Client: A phenylalanine sits in a loop of my target, a DUF551 domain-containing protein from Acinetobacter, and my antibody Fv is modelled against the surface around it.

Target: MSEWISVKDQLPDDGEKVLVFILDTIACAEKDKVFGFIDVLTGEALRSDLITHWRPQVEPPKPKNLIDSFIADGGFDKAINEVK

Starting Fv: VH: QVQLQQSDAELVKPGASVKISCKASGYTFTNHNIHWAKQKPEQGLEWIGYINPRDGQTKYNEKFKGKATLTADKSSSTAYMQLNSLTSEDSAVYFCKRFPEDHWGQGTTLTVSS VL: DIQMTQSPASLSVSVGETVTITCRASENVYNELAWYQQKQGKSPQLLVYAASNLGDGVPSRFSGSGSGTQYSLKINSLQSEDFGSYYCQHFVSLPWTFGGGTRLEIK

Predicted starting complex, target first:
Amino acid sequence: MSEWISVKDQLPDDGEKVLVFILDTIACAEKDKVFGFIDVLTGEALRSDLITHWRPQVEPPKPKNLIDSFIADGGFDKAINEVK
Amino acid sequence: QVQLQQSDAELVKPGASVKISCKASGYTFTNHNIHWAKQKPEQGLEWIGYINPRDGQTKYNEKFKGKATLTADKSSSTAYMQLNSLTSEDSAVYFCKRFPEDHWGQGTTLTVSS
Amino acid sequence: DIQMTQSPASLSVSVGETVTITCRASENVYNELAWYQQKQGKSPQLLVYAASNLGDGVPSRFSGSGSGTQYSLKINSLQSEDFGSYYCQHFVSLPWTFGGGTRLEIK
């Protein structure tokens, strides 16, 4: 799980989206066969010599949380009442 | 399957503008920069610049600043390159390419003729 | 900008011969260099990346070599399907310039 992996020990599979530790900060990157790590936001190749560690990407926010919040706020009940 | 489908060949007069399209399919359009290149028959390839479809950020080869304008439309998954103030020197085949993988559009031939 | 000087500009050779195409960069490109093949009327296709690694599906008769400012693409035992144009490109800094190209014609 959650432990940072040194790039000297192991690299992620090509195409895998990961978090990388670079210049005292964290970036989301995709492993590329040719260019190493591609910054997901900028679409640019990151300098491989500045990356020391990586780890699997964390799960994004779940849509159910938005649906659960909508239900908790009475969204379904409001819709039924407005039909009447 | 990743595909980049470019617009049809254009024949235009000097001084006009043209907008070449590059429609992406087979992947999430906002996840990859789109690069553009120019190829004249006897001069080979020149890199023009790229656009990040996520936020519209662009970078240009200085040679093409003022000549080319790159835009992207998320809703249609289409990147565009507009070329202004056309001269015969702009007659070329123009390619779009998805970065970093080797996926190219088929090319759009532009002919600028009086 | 990094200039890429590619030679020769054109070459006529026979099937079975060995061909070497070179690219010279105006400054170090640190093996961040690719070679492309382009058939007439088609888009370029990757042959070699990172100076010496073959792209997927590329025949082993192709090889890339070099370092610093000097890089080469070698084609052993040329086949009829190898005619076309060849380009190098660096990826060190923007702009990512191409070499001037080499047109390979089969005698």

Consultant: That residue is target Phe35. Numbering runs sequentially along each chain, without an antibody scheme. None of these binders has been made or assayed, so every structure and binding effect here is a prediction. Each variant is compared with the parent, the best design up to that point.

Client: Heavy Asn52, in CDR-H2, hydrogen-bonds to the backbone of target Leu41. Does binding rise after heavy N52S?

Consultant: No, predicted binding falls sharply, and the Fv has no reliable placement on the target. Serine is shorter and probably cannot reach that backbone.

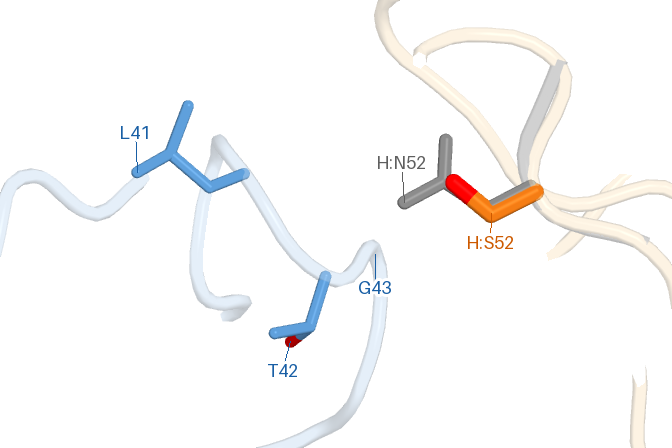
Heavy N52S, with the old side chain in gray, the new one in orange, and target Leu41, Thr42 and Gly43 in blue. The close-ups each come from a single predicted structure, whose polar contacts are dashed; the description keeps to bonds found in a majority of the models.

Client: Heavy Pro100 rests against target Asp32, Phe35 and Ile38, and light Phe91 also meets Phe35. Does heavy P100L/light F91Y improve recognition?

Consultant: No, modelled recognition worsens greatly, with no dependable complex. Losing proline may loosen CDR-H3, and the added hydroxyl may be awkward to bury, but the two effects cannot be separated.

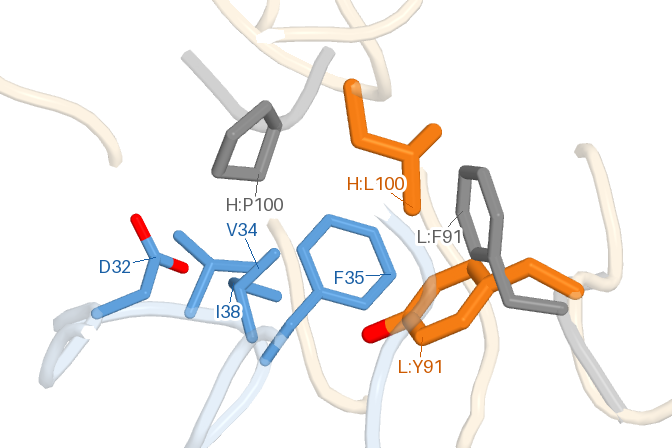
Heavy P100L/light F91Y beside target Asp32, Phe35 and Ile38.

Client: Heavy Asn33 hydrogen-bonds to the backbone of target Thr42 and Gly43 and lies against that glycine. Would heavy N33R hurt how the Fv sticks?

Consultant: Yes, it's predicted to hurt badly, leaving the binding mode uncertain. A small amide suits a close approach to backbone, whereas arginine is probably too long.

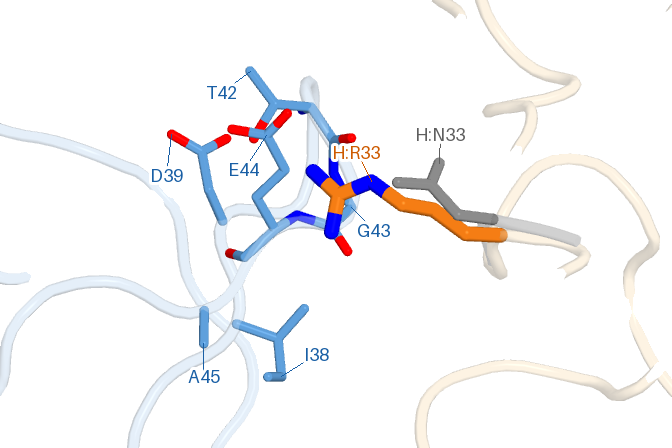
Heavy N33R with target Thr42, Gly43 and Glu44.

Client: Heavy Phe99, in CDR-H3, contacts target Phe35, Ile38, Gly43 and Glu44. What is the expected outcome of heavy F99M?

Consultant: Likely much impaired relative to the parent, with no trustworthy pose. Methionine is hydrophobic too, but its flexible chain may be a poor substitute for a flat ring.

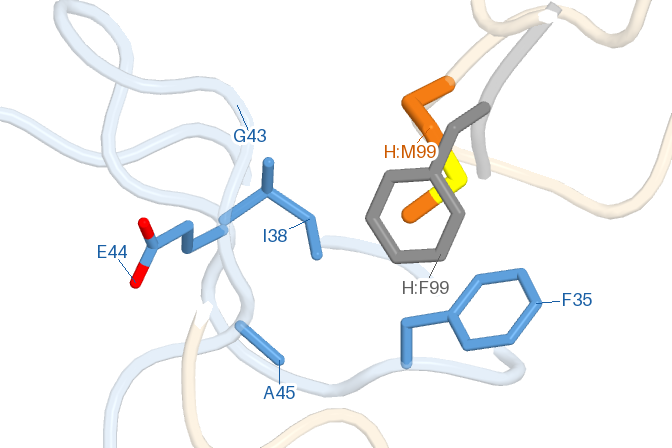
Heavy F99M among target Phe35, Ile38, Gly43 and Glu44.

Client: Heavy His32, in CDR-H1, only grazes target Glu30. Does binding rise after heavy H32N?

Consultant: Yes, predicted binding rises, and this variant becomes the parent. Heavy Asn32 makes no lasting target contact, and heavy Phe99 loses its contact with target Gly43, so the contacts don't explain the gain.

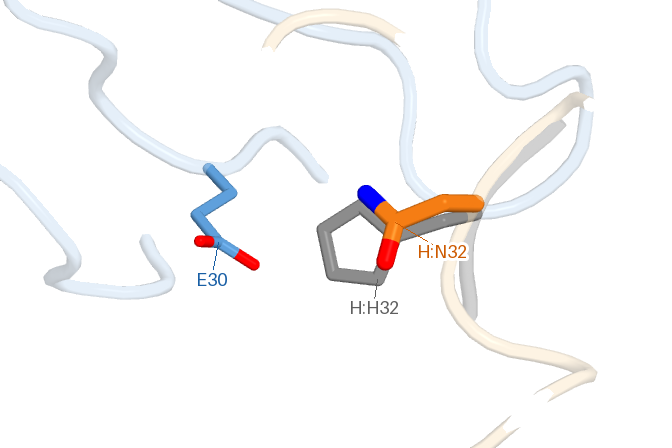
Heavy H32N near target Glu30.

Client: Heavy Lys59 forms a salt bridge with target Glu44, and light Phe91 leans on target Phe35. Does heavy K59R/light F91L confer better recognition?

Consultant: No, computed recognition is far worse, and no convincing arrangement emerges. Arginine keeps the charge but changes its geometry, while leucine removes an aromatic ring. Either could be responsible.

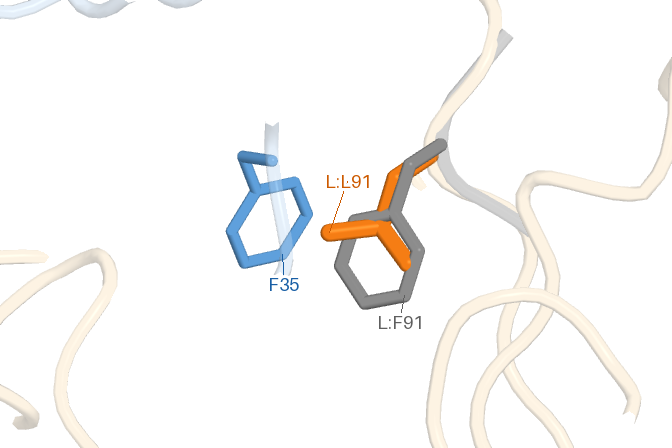
Light F91L beside target Phe35.

Client: Light Tyr49, a framework residue, lies against target Lys33 and Val34. Would light Y49D hurt?

Consultant: Yes, it's predicted to hurt severely, and the pose becomes unreliable. An acid near lysine might look attractive, but aspartate probably cannot replace the broad surface that tyrosine offers the valine and the lysine's hydrocarbon stem.

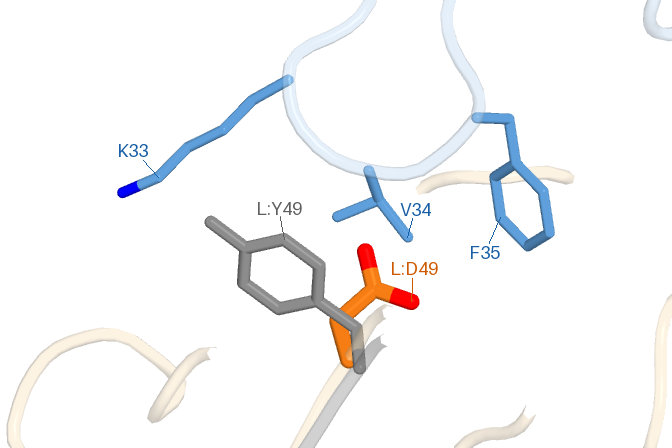
Light Y49D with target Lys33, Val34 and Phe35.

Client: What should I expect from light F91I alone, replacing the CDR-L3 ring that touches target Phe35?

Consultant: Binding is likely to be greatly impaired, with no settled complex. This single mutation suggests that hydrophobicity is not enough there, and that branched isoleucine fits the target's ring less well than phenylalanine does.

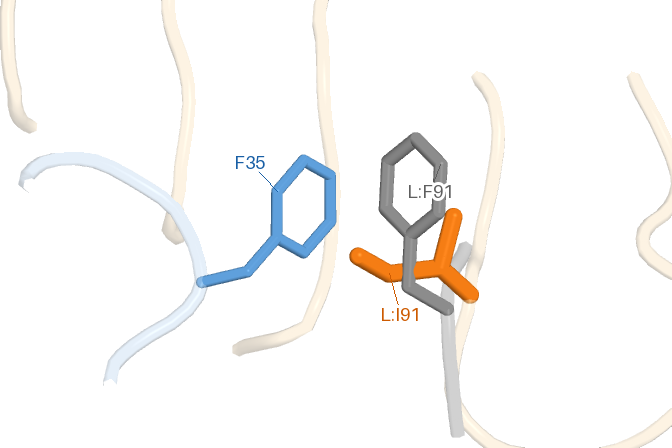
Light F91I beside target Phe35.

Client: Heavy Glu101, in CDR-H3, sits close to target Glu30 and Asp32, which share its charge. Does binding rise after heavy E101K?

Consultant: Yes, it is predicted to rise. Heavy Lys101 forms salt bridges with target Asp14 and Asp32, so the reversal probably turns repulsion into attraction at this acidic patch. The parent now carries heavy H32N/E101K.

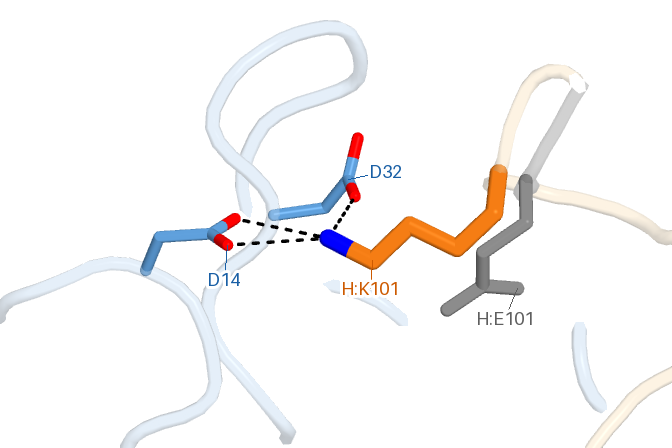
Heavy E101K with target Asp14 and Asp32.

Client: Heavy Asn52 bonds to the backbone of target Leu41, and heavy Phe99 now rests on target Phe35 and Ile38. Does heavy N52L/F99E improve recognition?

Consultant: No, modelled recognition drops steeply, without a credible pose. Leucine's side chain cannot hydrogen-bond, and glutamate brings charge to a hydrophobic patch. Both may contribute.

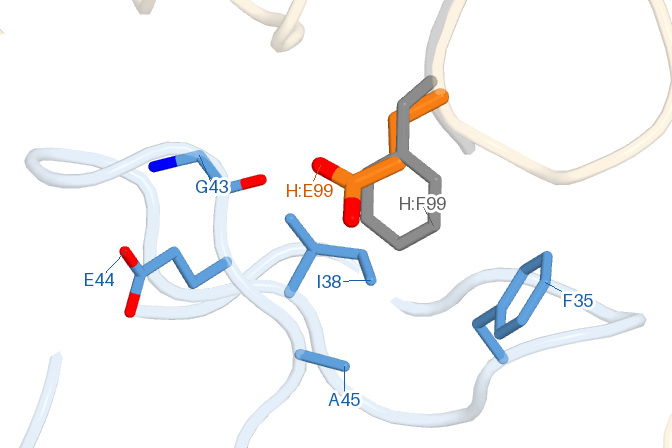
Heavy F99E near target Phe35, Ile38 and Glu44.

Client: Light Glu32, in CDR-L1, has no consistent contact with the target. Would light E32Q hurt binding?

Consultant: No, likely no real effect, so the parent stays. Light Gln32 hydrogen-bonds to the backbone of target Leu46 and Ser48 and touches target Arg47 and Ser48. Light Tyr30 gains packing and a hydrogen bond with target Arg47, and heavy Phe99 reaches target Ala45. The extra contacts bring no clear predicted benefit, and they don't reveal why.

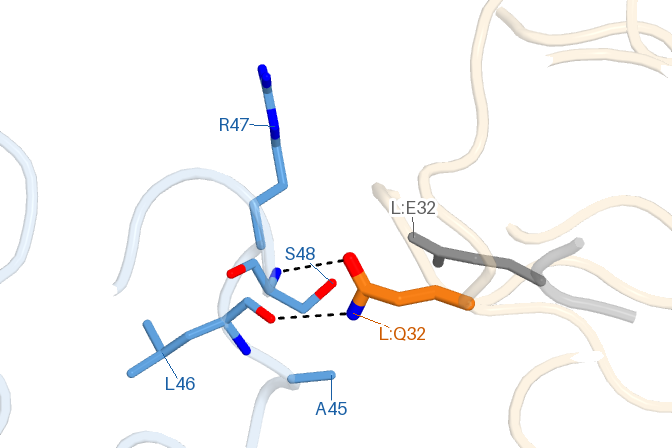
Light E32Q with target Leu46, Arg47 and Ser48.

Client: What is the expected outcome of heavy F99M in the current parent, where the ring contacts target Phe35 and Ile38?

Consultant: Likely far weaker binding again, with no secure placement. The mutations adopted since apparently cannot compensate for losing the ring.

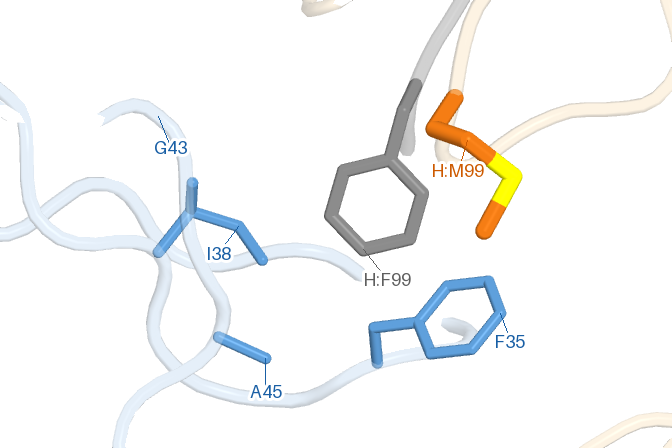
Heavy F99M beside target Phe35, Ile38 and Ala45.

Client: Heavy Lys101 pairs with target Asp14 and Asp32. Does binding rise after heavy K101N?

Consultant: No, predicted binding falls. Both salt bridges go, leaving a hydrogen bond from the backbone of heavy Asn101 to target Asp32. Heavy Asp102 picks up target Phe35 as heavy Pro100 loses it, heavy Phe99 gains target Ala45, and light Tyr30 meets target Arg47. The positive charge therefore seems useful in itself, beyond removing an acid, and lysine stays.

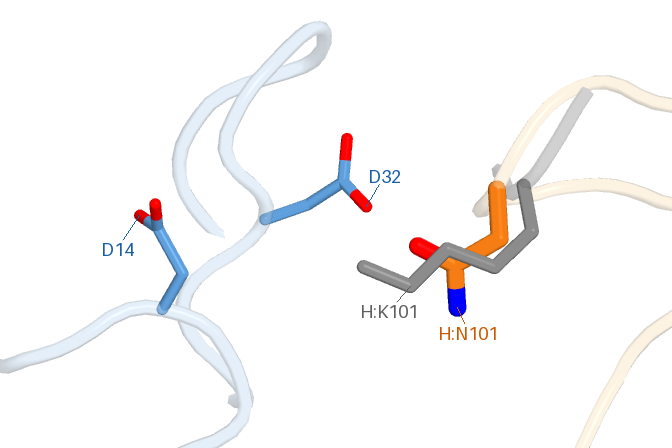
Heavy K101N with target Asp14 and Asp32.

Client: Heavy Asn33 holds the backbone of target Thr42 and Gly43, while heavy Arg54 just brushes target Val40. Does heavy N33L/R54A improve recognition?

Consultant: No, it is expected to worsen greatly, and the complex is poorly defined. I suspect the lost backbone hydrogen bonds, though the arginine's part is not isolated.

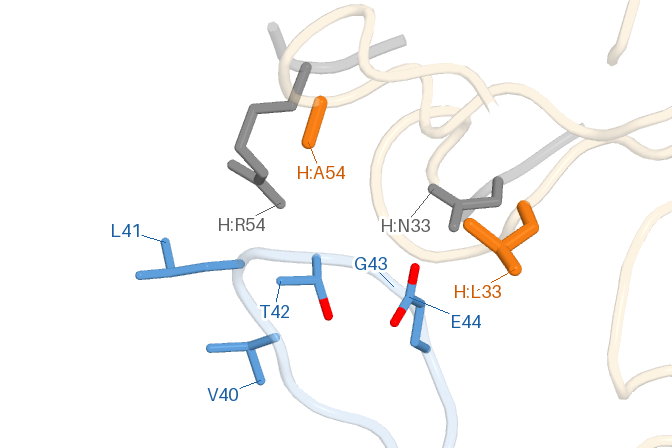
Heavy N33L/R54A near target Val40, Thr42 and Gly43.

Client: Heavy F99Y keeps an aromatic ring at the position facing target Phe35 and Ile38. Would it hurt?

Consultant: Yes, it's predicted to hurt a great deal, with no reliable docking. Tyrosine adds only a hydroxyl, which suggests this spot lacks either room or a partner for a polar tip.

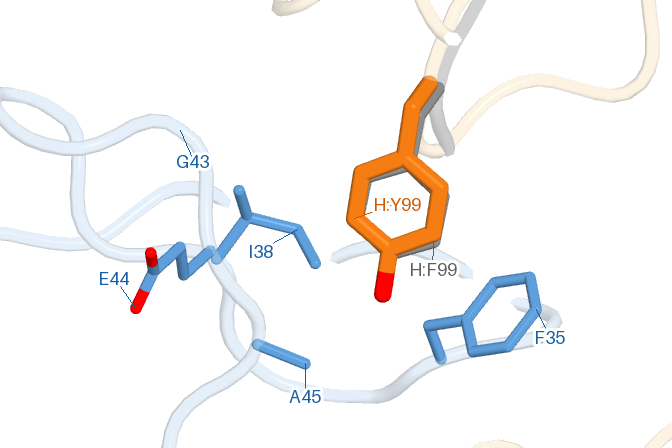
Heavy F99Y among target Phe35, Ile38, Gly43 and Glu44.

Client: Light Asp56 forms a salt bridge with target Lys33. What do you expect from heavy F99Y/light D56E, which also alters the ring against target Phe35 and Ile38?

Consultant: Likely severely impaired binding, again without a clear pose. Heavy F99Y does that alone, so light D56E offers no evident rescue and its own effect is unknown.

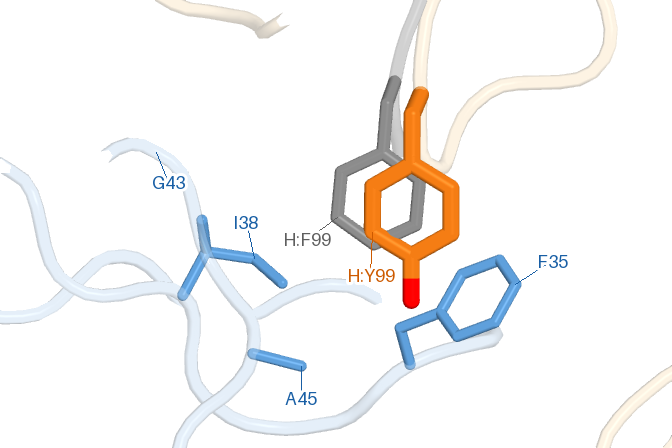
Heavy F99Y with target Phe35, Ile38 and Ala45.

Client: Neither heavy Asp102 nor light Glu32 keeps a stable contact with the target. Does binding rise after heavy D102E/light E32D?

Consultant: Yes, computed binding rises, making this the parent. Heavy Glu102 lies against target Phe35, and light Asp32 hydrogen-bonds to target Ser48. Heavy Phe99 also gains target Ala45, and light Tyr30 meets target Asp49. Both charges are conserved, so side-chain length probably improves the fit, but neither mutation can take the credit alone.

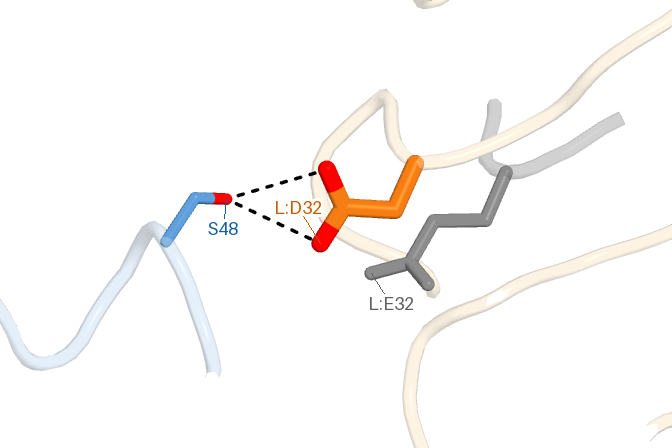
Light E32D beside target Ser48.

Client: Light Tyr30 now touches target Asp49, and light Tyr49 covers target Lys33 and Val34. Does light Y30L/Y49R improve recognition?

Consultant: No, predicted recognition is much worse, with no dependable binding mode. Two aromatic surfaces disappear, and arginine may repel target Lys33, though the blame cannot be divided.

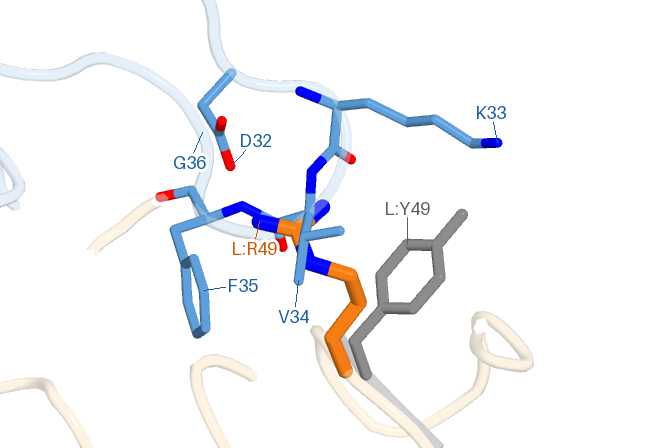
Light Y49R near target Asp32, Lys33 and Val34.

Client: Which design comes out best overall?

Consultant: The one carrying heavy H32N/E101K/D102E and light E32D. It is predicted to bind far better than the starting Fv, and its interface is modelled with confidence.

Final Fv: VH: QVQLQQSDAELVKPGASVKISCKASGYTFTNNNIHWAKQKPEQGLEWIGYINPRDGQTKYNEKFKGKATLTADKSSSTAYMQLNSLTSEDSAVYFCKRFPKEHWGQGTTLTVSS VL: DIQMTQSPASLSVSVGETVTITCRASENVYNDLAWYQQKQGKSPQLLVYAASNLGDGVPSRFSGSGSGTQYSLKINSLQSEDFGSYYCQHFVSLPWTFGGGTRLEIK

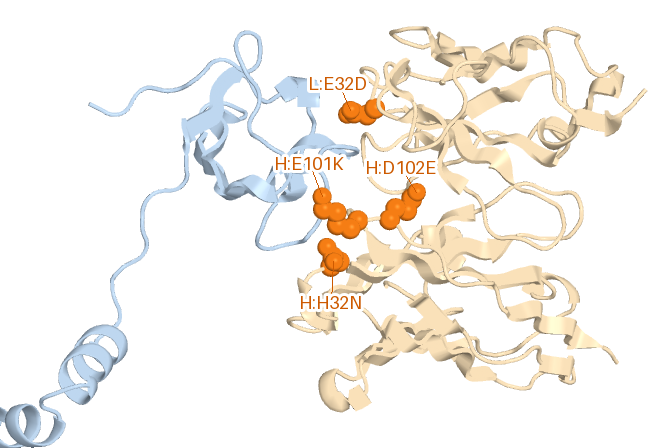
The whole final complex, with the target in pale blue, the binder in pale orange and side chains that differ from the start as orange spheres.

Client: So what does this target want from a binder?

Consultant: The predictions favor a hydrophobic center around target Phe35 and Ile38, with phenylalanine at heavy 99 and light 91, flanked by light Tyr49 against target Lys33 and Val34. They favor small amides, heavy Asn33 and Asn52, along the target backbone from Leu41 to Gly43, and a positive charge at heavy 101 facing target Asp14 and Asp32.

Heavy Asn32 is favored for unclear reasons, and heavy Glu102 with light Asp32 as a pair. The best model also retains heavy Pro100 on target Asp32 and Ile38, heavy Tyr50 and Lys59 on target Glu44, and light Asp56 on target Lys33, although no variant isolates their contributions.

The predictions argue against trading the central rings for aliphatic or more polar side chains, resizing the backbone-binding asparagines, or putting an acid at heavy 101 or light 49. They reward leaving that center intact while adjusting charge and side-chain length around it.